Researcher: The target is an Aeromicrobium scramblase, or possibly one domain of it: MPDQPDTTVDVQHVPAFLVRERPALRAERHEVLDPTGATLAFAERRRSWGPGATTMFHTDEARTRETFRSEVRGRPSLGARHVVVAADGRPLGSFRKQAARSLVRTTFVLEAEGLAGTAQERSGFLALERRLSSDTPTRRIAVDVIDDVTGQPLLSVARAPGERSTYAVDVPDPRVDVRLAAAFVVGLLGMIDH

The starting design is an 81-residue minibinder: MDRKVANAVADVFEMFVEEGMSEEEALKSILYDVELLRKYGRISEETFRRIEELLYEAARRNGGDLRKIAREFRRLVLSAD

Co-folded model of the target and the binder:
Amino acid sequence: MPDQPDTTVDVQHVPAFLVRERPALRAERHEVLDPTGATLAFAERRRSWGPGATTMFHTDEARTRETFRSEVRGRPSLGARHVVVAADGRPLGSFRKQAARSLVRTTFVLEAEGLAGTAQERSGFLALERRLSSDTPTRRIAVDVIDDVTGQPLLSVARAPGERSTYAVDVPDPRVDVRLAAAFVVGLLGMIDH
Amino acid sequence: MDRKVANAVADVFEMFVEEGMSEEEALKSILYDVELLRKYGRISEETFRRIEELLYEAARRNGGDLRKIAREFRRLVLSAD
């Protein structure tokens, strides 16, 4: 019989959350919020450390209690893999920007134990948003990650209605850990906002 | 129905034609994108259902030709006012 403890990671699933950008002079900062607006995590990635810099997620604003992190593996210029790791070092999953097969669409890959998904930026939704927006144009994202095996949605990301710097994340698949989803969204915002 | 929304949908559907999508791909993609508008509060469920109805009607009338589907959708929207 297999011994305890089990090496399988218990998935912490949160079906919906928000990511808010909080730019700082020397850092990319984000807040991960529950649907009521309460902060779940504070994210920071220092710009001075370059594209290979780790993104740290803390439970407190003073950044004293790490809960997970996103580490870059490989060369950033070649679509490096971002590995999401719990505070105890256990891997939660990974993501990467994939070389586009066409000039008009960026593709991402999201992977975890027992699942893999592929996403494209939703060019049609963004085109609809641009035609319907009364605001000065801003960088927007809309991404759906689709399970490579089942064809079912794993998560989706879009700008929250009426917000400039807040993004709504829906996570319909319970196999997706909120720490992996949050790290993916924060990483995505850094990869396509410019 | 809001003509700005309907015109935007028609414009984006034509963009899918220029990308070379099949009829099935284009209809699935545009309806999914319009559903995101509803989900994020940009349109009502009633508006979404109406767009869905008119897109499927245009496709029924002109199956297999995306440019004709786009033109028929615009025509149906104008006549619904």
């Amino acid at each position: 019989m297999p011994d305890q403890p089990d090496t399988t990671v218990d998935v912490q699933h949160v079906p919906a959350f928000l990511v808010r950008e909080r730019p700082a002079l020397r850092a990319e900062r984000h807040e991960v919020l529950d649907p009521t607006g309460a902060t779940l995590a504070f994210a920071e990635r220092r710009r001075s450390w370059g594209p290979g810099a780790t993104t740290m997620f803390h439970t407190d604003e003073a950044r004293t209690r790490e809960t997970f992190r996103s580490e870059v593996r490989g060369r950033p210029s070649l679509g490096a893999r971002h590995v999401v790791v719990a505070a105890d070092g256990r891997p939660l999953g990974s993501f990467r920007k994939q070389a586009a097969r066409s000039l008009v669409r960026t593709t991402f890959v999201l992977e975890a134990e027992g699942l893999a998904g592929t996403a494209q930026e939703r060019s049609g939704f963004l085109a609809l948003e641009r035609r319907l927006s009364s605001d000065t144009p801003t960088r927007r994202i809309a991404v759906d990650v689709i399970d490579d095996v089942t064809g079912q949605p794993l998560l989706s990301v879009a700008r929250a209605p009426g917000e400039r710097s807040t993004y709504a994340v829906d996570v319909p698949d319970p196999r997706v850990d909120v720490r992996l989803a949050a790290a993916f969204v924060v990483g995505l915002l850094g990869m396509i906002d410019h | 129905m809001d003509r700005k929304v309907a015109n935007a949908v028609a414009d984006v559907f034509e963009m899918f034609v220029e990308e070379g999508m099949s009829e099935e791909e284009a209809l699935k993609s545009i309806l999914y994108d319009v559903e995101l508008l509803r989900k994020y509060g940009r349109i009502s469920e009633e508006t979404f259902r109406r767009i869905e109805e008119l897109l499927y009607e245009a496709a029924r009338r002109n199956g297999g030709d995306l440019r004709k589907i786009a033109r028929e959708f615009r025509r149906l929207v104008l006549s619904a006012d």

Where do they meet?

Modeller: Binder helices 1 and 2 and the following loop lie against the target helix running from S123 to L132. It offers nonpolar surface at F125, L128 and L132, among charged R122, E129 and R131, with strands alongside. Residues numbered above 100 are the target's, and the rest are the binder's. All structures and binding outcomes here are computed estimates, and none has been measured.

Researcher: What does D33S do in the first round?

Modeller: It is disfavored by the calculation. D33, on helix 2, forms a salt bridge with R122 and a hydrogen bond to the F125 backbone. Serine leaves the binder without a reliable placement, perhaps because it is shorter and uncharged.

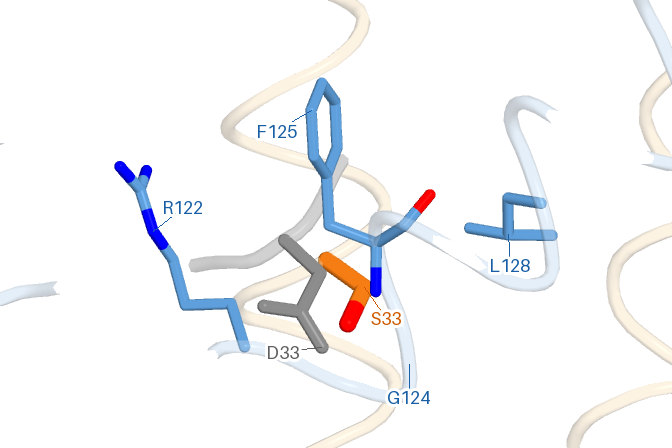
D33S near target R122, G124 and F125, with the old side chain gray, the new one orange and target residues blue. Each close-up shows one of several predicted models, with close polar atoms joined by dashes; the text follows the consensus of the predictions, so the two can differ.

Researcher: Back on the starting design, what about V12F+E19N?

Modeller: That is expected to be a weaker binder. On helix 1, V12 nestles among G124, A127, L128 and R131, while E19 pairs with R105. Crowding or the lost charge could be responsible, but the new pose is uncertain.

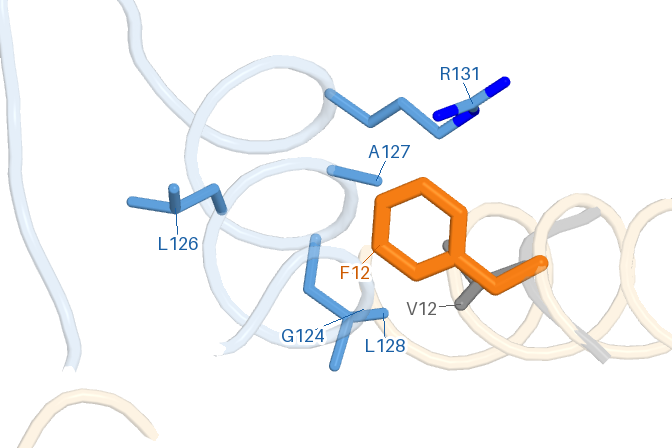
V12F overlaid on the earlier pose, near target G124, A127, L128 and R131.

Researcher: And E19W+V34M?

Modeller: The pair is predicted to weaken binding. Tryptophan cannot keep the R105 salt bridge, and methionine lengthens a helix 2 side chain that only grazes L128. No dependable pose emerges to show which matters.

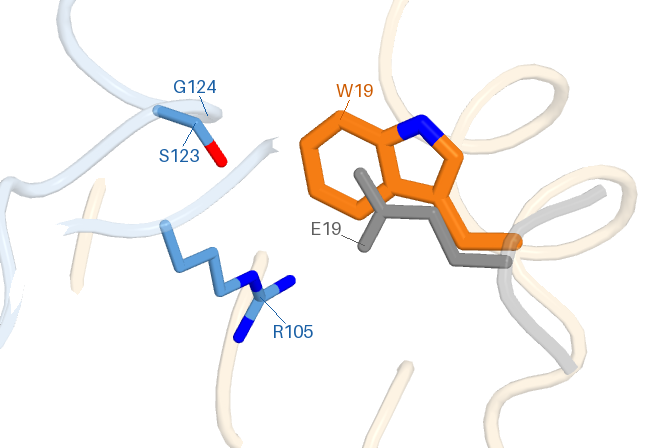
E19W overlaid on the earlier pose, near target R105, S123 and G124.

Researcher: What about R42Y, in the loop?

Modeller: It is strongly favored by the calculation and becomes the best design so far. Arginine pairs with E129 and bonds to the L132 backbone, but sits near the like charge of R140. Tyrosine hydrogen-bonds to E129 and rests against P161, so it probably relieves repulsion while adding a ring-to-proline contact.

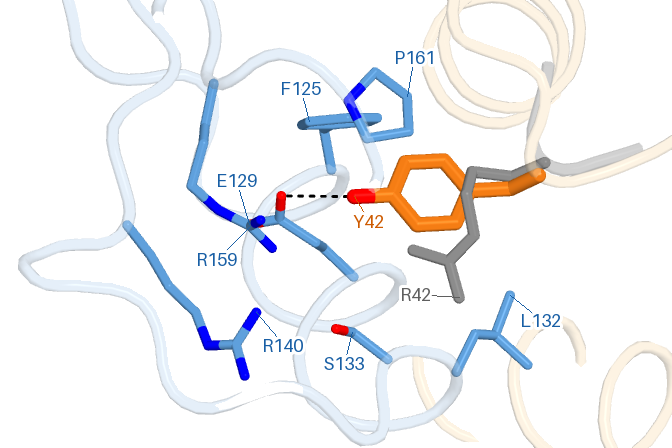
R42Y among target E129, L132, R140 and P161.

Researcher: From there, D33P+K39H+Y42R?

Modeller: Binding is predicted to weaken greatly, with no trustworthy pose. The swaps remove D33's partnership with R122, K39's salt bridge to D170 and the new tyrosine. Proline may also distort helix 2.

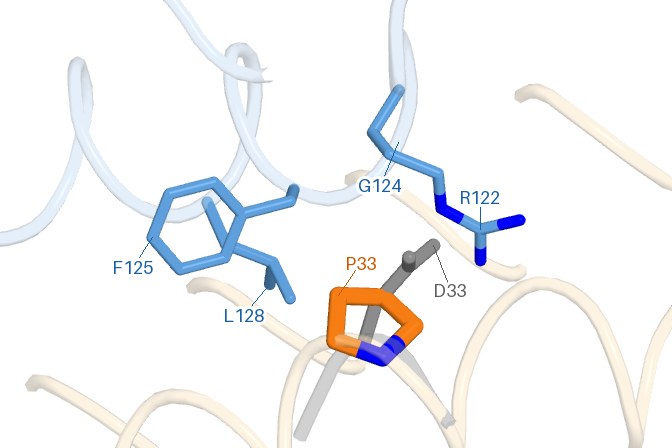
D33P overlaid on the earlier pose, near target R122, G124 and F125.

Researcher: How does D33K+L36Y fare?

Modeller: It is strongly disfavored by the calculation. Lysine would bring a positive charge toward R122, and tyrosine adds bulk where L36 meets F125. Either could hurt, though the variant cannot be placed with confidence.

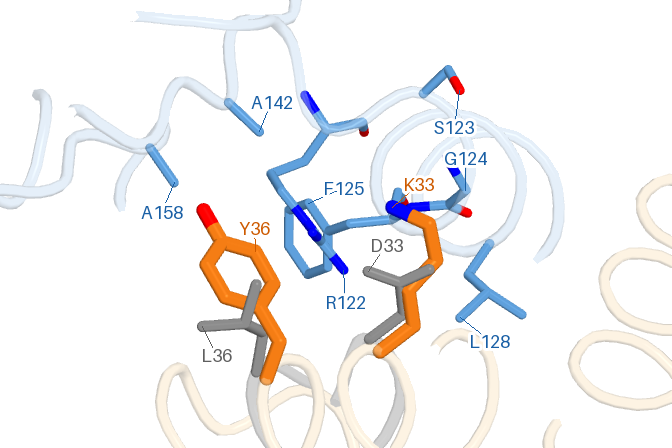
D33K+L36Y overlaid on the earlier pose, near target R122, F125 and A158.

Researcher: What happens with D11E+Y32R+L37Q?

Modeller: These are predicted to strengthen binding, and all three carry forward. E11 keeps the salt bridge to R131. R32 turns a hydrogen bond with D144 into a salt bridge, despite lying near positive R122. Q37 gives up leucine's contact with L132 but stays against F125 and L128, and its amide bonds to the F125 backbone.

Elsewhere, the S29 backbone bonds to R122, and Y40 leaves P161 and bonds to S156. Better polar pairing may explain the gain, but no single swap can take the credit.

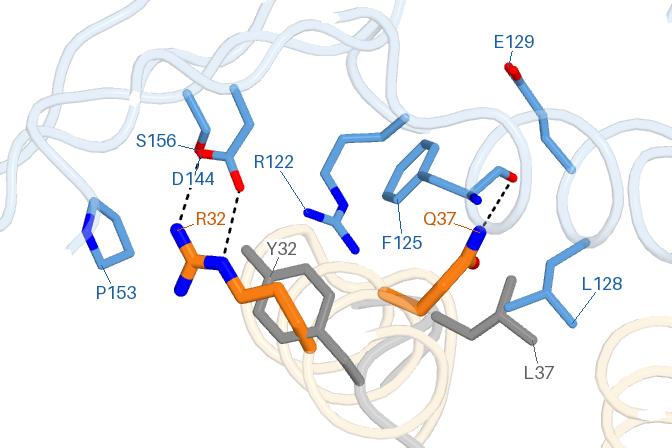
Y32R+L37Q among target R122, F125, L128 and D144.

Researcher: Then R32Y+D33N+Y40R?

Modeller: A weaker binder is expected. Position 32 loses D144 and has no lasting contact. N33 keeps the F125 backbone bond but loses the R122 salt bridge. R40 abandons tyrosine's bonds to S156 and pairs with E129, close to the like charge of R159. That new pairing apparently fails to repay the losses.

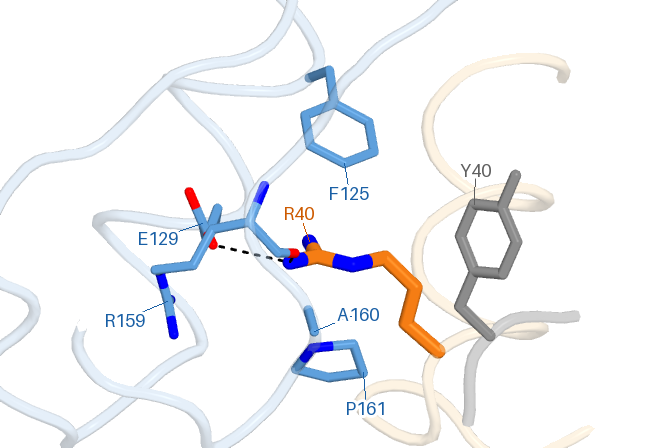
Y40R near target F125, E129, R159 and P161, with the old binder overlaid on the new pose.

Researcher: What about Y40H+Y42L?

Modeller: The calculation strongly disfavors it. H40 still touches F125 and A158 but loses the S156 bonds. L42 merely leans on E129, whereas Y42 in this design bonds to E129 and the R159 backbone and touches F125 and P161. The tyrosines' reach and hydroxyls probably matter.

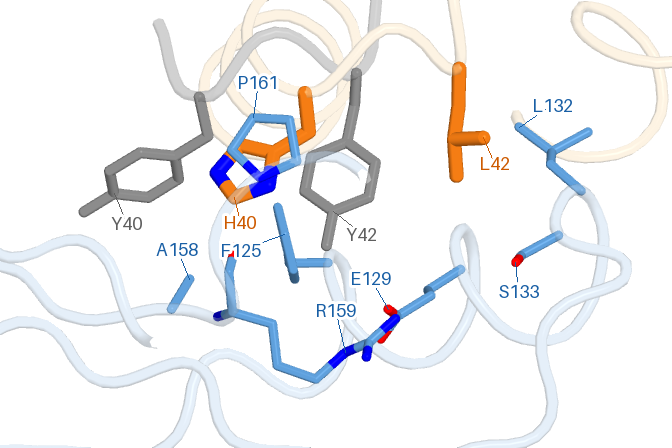
Y40H+Y42L among target F125, E129, A158, R159 and P161.

Researcher: And R38A, on helix 2?

Modeller: Predicted binding is essentially unchanged. Neither side chain holds a persistent contact with the target, and the best design so far keeps R38.

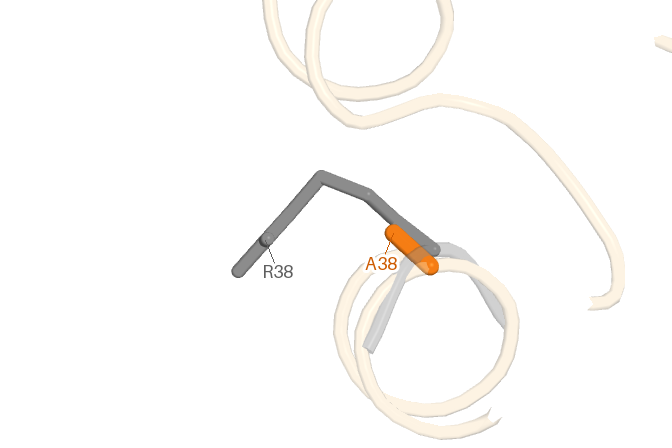
R38A, with no target residue near enough to draw.

Researcher: What does E11S+I30L do?

Modeller: It is expected to be a stronger binder and becomes the best design so far. S11 still touches R131 but without the salt bridge, neither residue at 30 steadily meets the target, and Y42 loses its bond to E129. The contacts don't explain this gain.

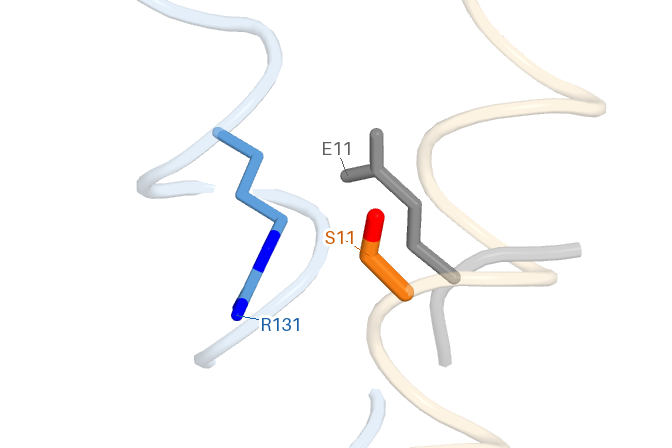
E11S beside target R131.

Researcher: Building on that, V5M+A8G+R32Y?

Modeller: This is predicted to weaken binding sharply, leaving the pose unresolved. V5 and A8 both lie against L132, and R32 pairs with D144. Methionine may crowd, glycine may loosen helix 1, and tyrosine cannot make the salt bridge.

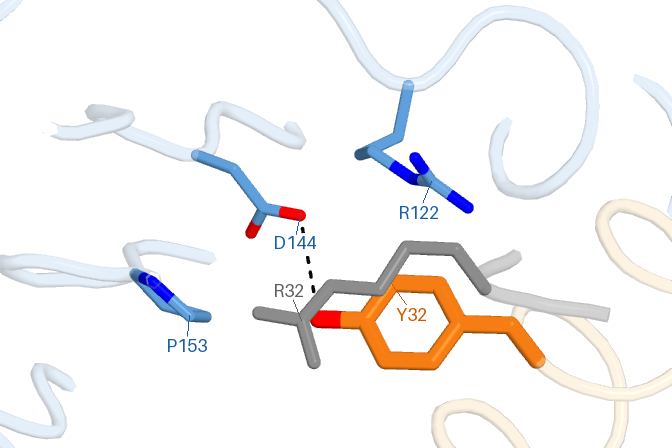
R32Y near target R122, D144 and P153.

Researcher: How about A8W+S11Q+R32H?

Modeller: A much weaker binder is expected. Tryptophan may not fit where A8 meets R131 and L132, glutamine adds length beside R131, and mostly neutral histidine is a doubtful partner for D144. Without a reliable pose, these remain inferences.

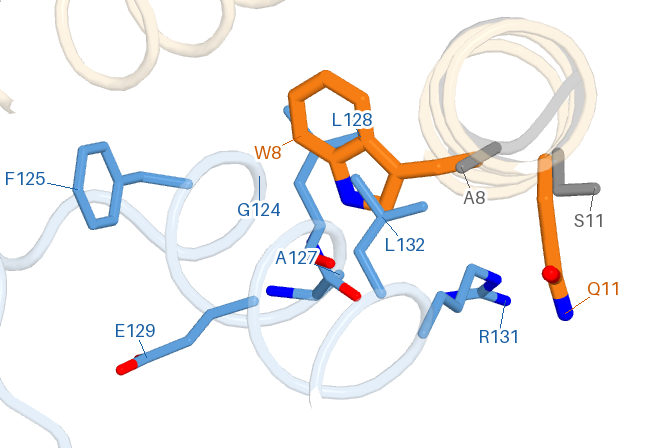
A8W+S11Q overlaid on the earlier pose, near target L128, R131 and L132.

Researcher: What about L36F alone?

Modeller: It is heavily disfavored by the calculation. Phenylalanine keeps leucine's contacts with R122 and F125 and adds A158. However, Y40 trades its S156 bonds for one to D170, and V9 loses L128. The larger ring seems to gain its contact by disturbing others.

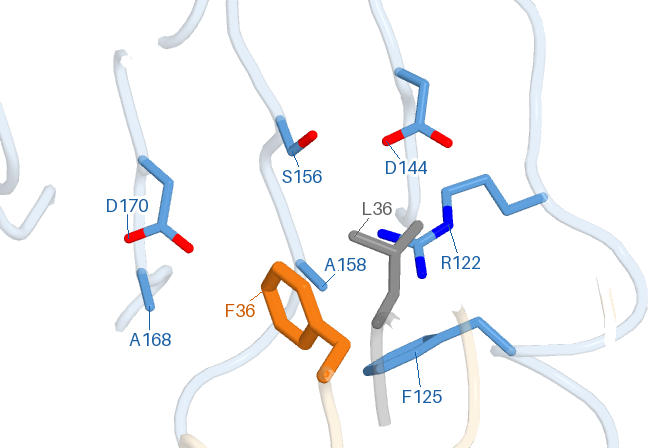
L36F among target R122, F125, S156, A158 and D170.

Researcher: And Y42K?

Modeller: It is predicted to weaken binding greatly. Tyrosine's contacts with F125, P161 and the R159 backbone vanish, and lysine only brushes S133. Y40 again loses its bonds to S156. A flexible, positive chain seems a poor substitute for the ring.

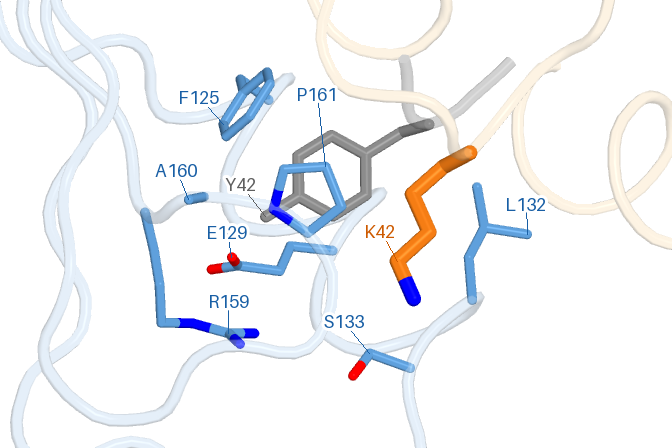
Y42K near target F125, S133, R159 and P161.

Researcher: How does A8I+D33L fare?

Modeller: Binding is predicted to weaken sharply, with no settled pose. Isoleucine may crowd alanine's spot against R131 and L132, and leucine cannot keep aspartate's salt bridge with R122.

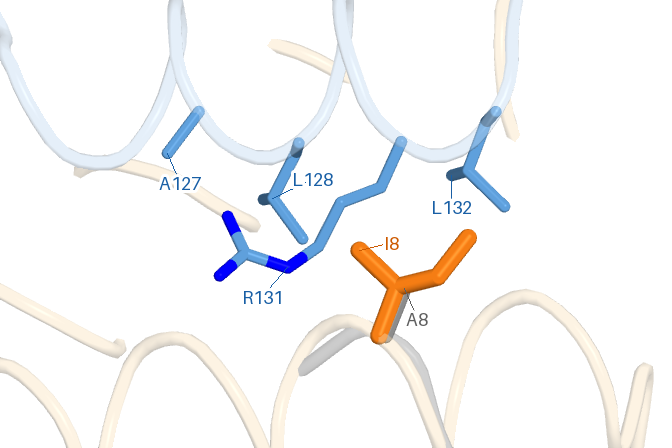
A8I overlaid on the earlier pose, near target L128, R131 and L132.

Researcher: What does K4R+Y42R give?

Modeller: It is expected to be a far weaker binder. Position 4 only skims the target either way. R42 gains a salt bridge to E129 but gives up tyrosine's contacts and approaches positive R159. Given the rounds that changed 42 alone, that position is the likelier cause.

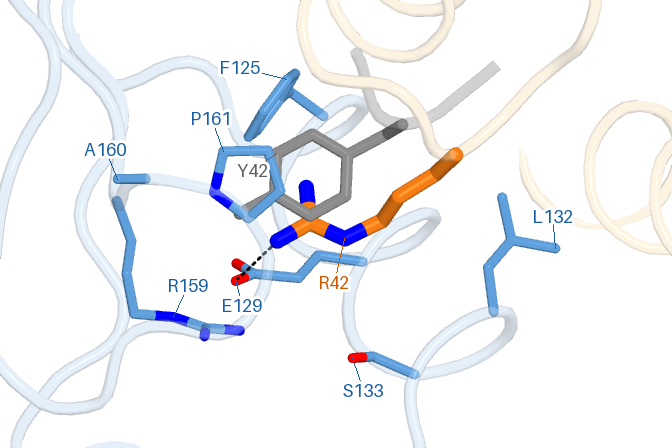
Y42R near target F125, E129, R159 and P161.

Researcher: What about Y40R by itself?

Modeller: The calculation strongly disfavors it, and the binder's placement becomes uncertain. Y40 lies against F125, A158 and A168, and hydrogen-bonds to S156 and the backbones of S156 and V157. Arginine probably cannot reproduce that fit of flat ring and hydroxyl.

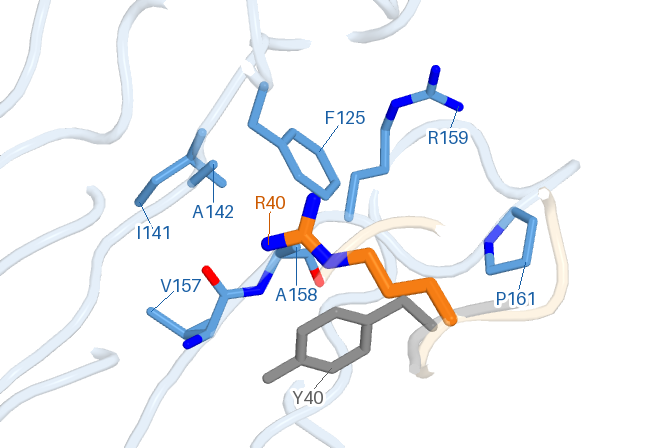
Y40R overlaid on the earlier pose, near target F125, V157, A158 and R159.

Researcher: Which design is best overall?

Modeller: The one carrying D11S+I30L+Y32R+L37Q+R42Y, expected to be a much stronger binder than the start: MDRKVANAVASVFEMFVEEGMSEEEALKSLLRDVELQRKYGYISEETFRRIEELLYEAARRNGGDLRKIAREFRRLVLSAD

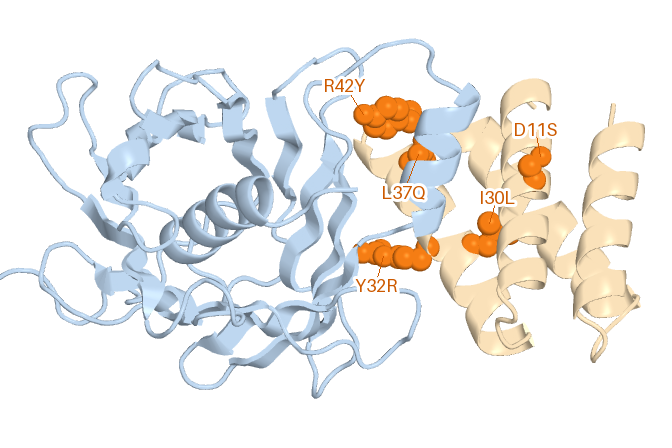
The final complex, with the target pale blue, the binder pale orange and side chains that differ from the start as orange spheres.

Researcher: So what does this target want from a binder?

Modeller: The predictions favor tyrosines at binder positions 40 and 42, with rings against F125 and hydrogen bonds to the strand from S156 to R159. They favor aspartate at 33 facing R122, and leucine over phenylalanine at 36. Combined swaps give less certain support to R32 facing D144, Q37 at the F125 backbone, K39 facing D170, and compact nonpolar residues at 5, 8 and 12 along the target helix. Position 11 needs no salt bridge, and 38 tolerates alanine.

The predictions argue against positive side chains at 40 or 42, removing the negative charge at 33, and adding bulk where the helices already fit closely.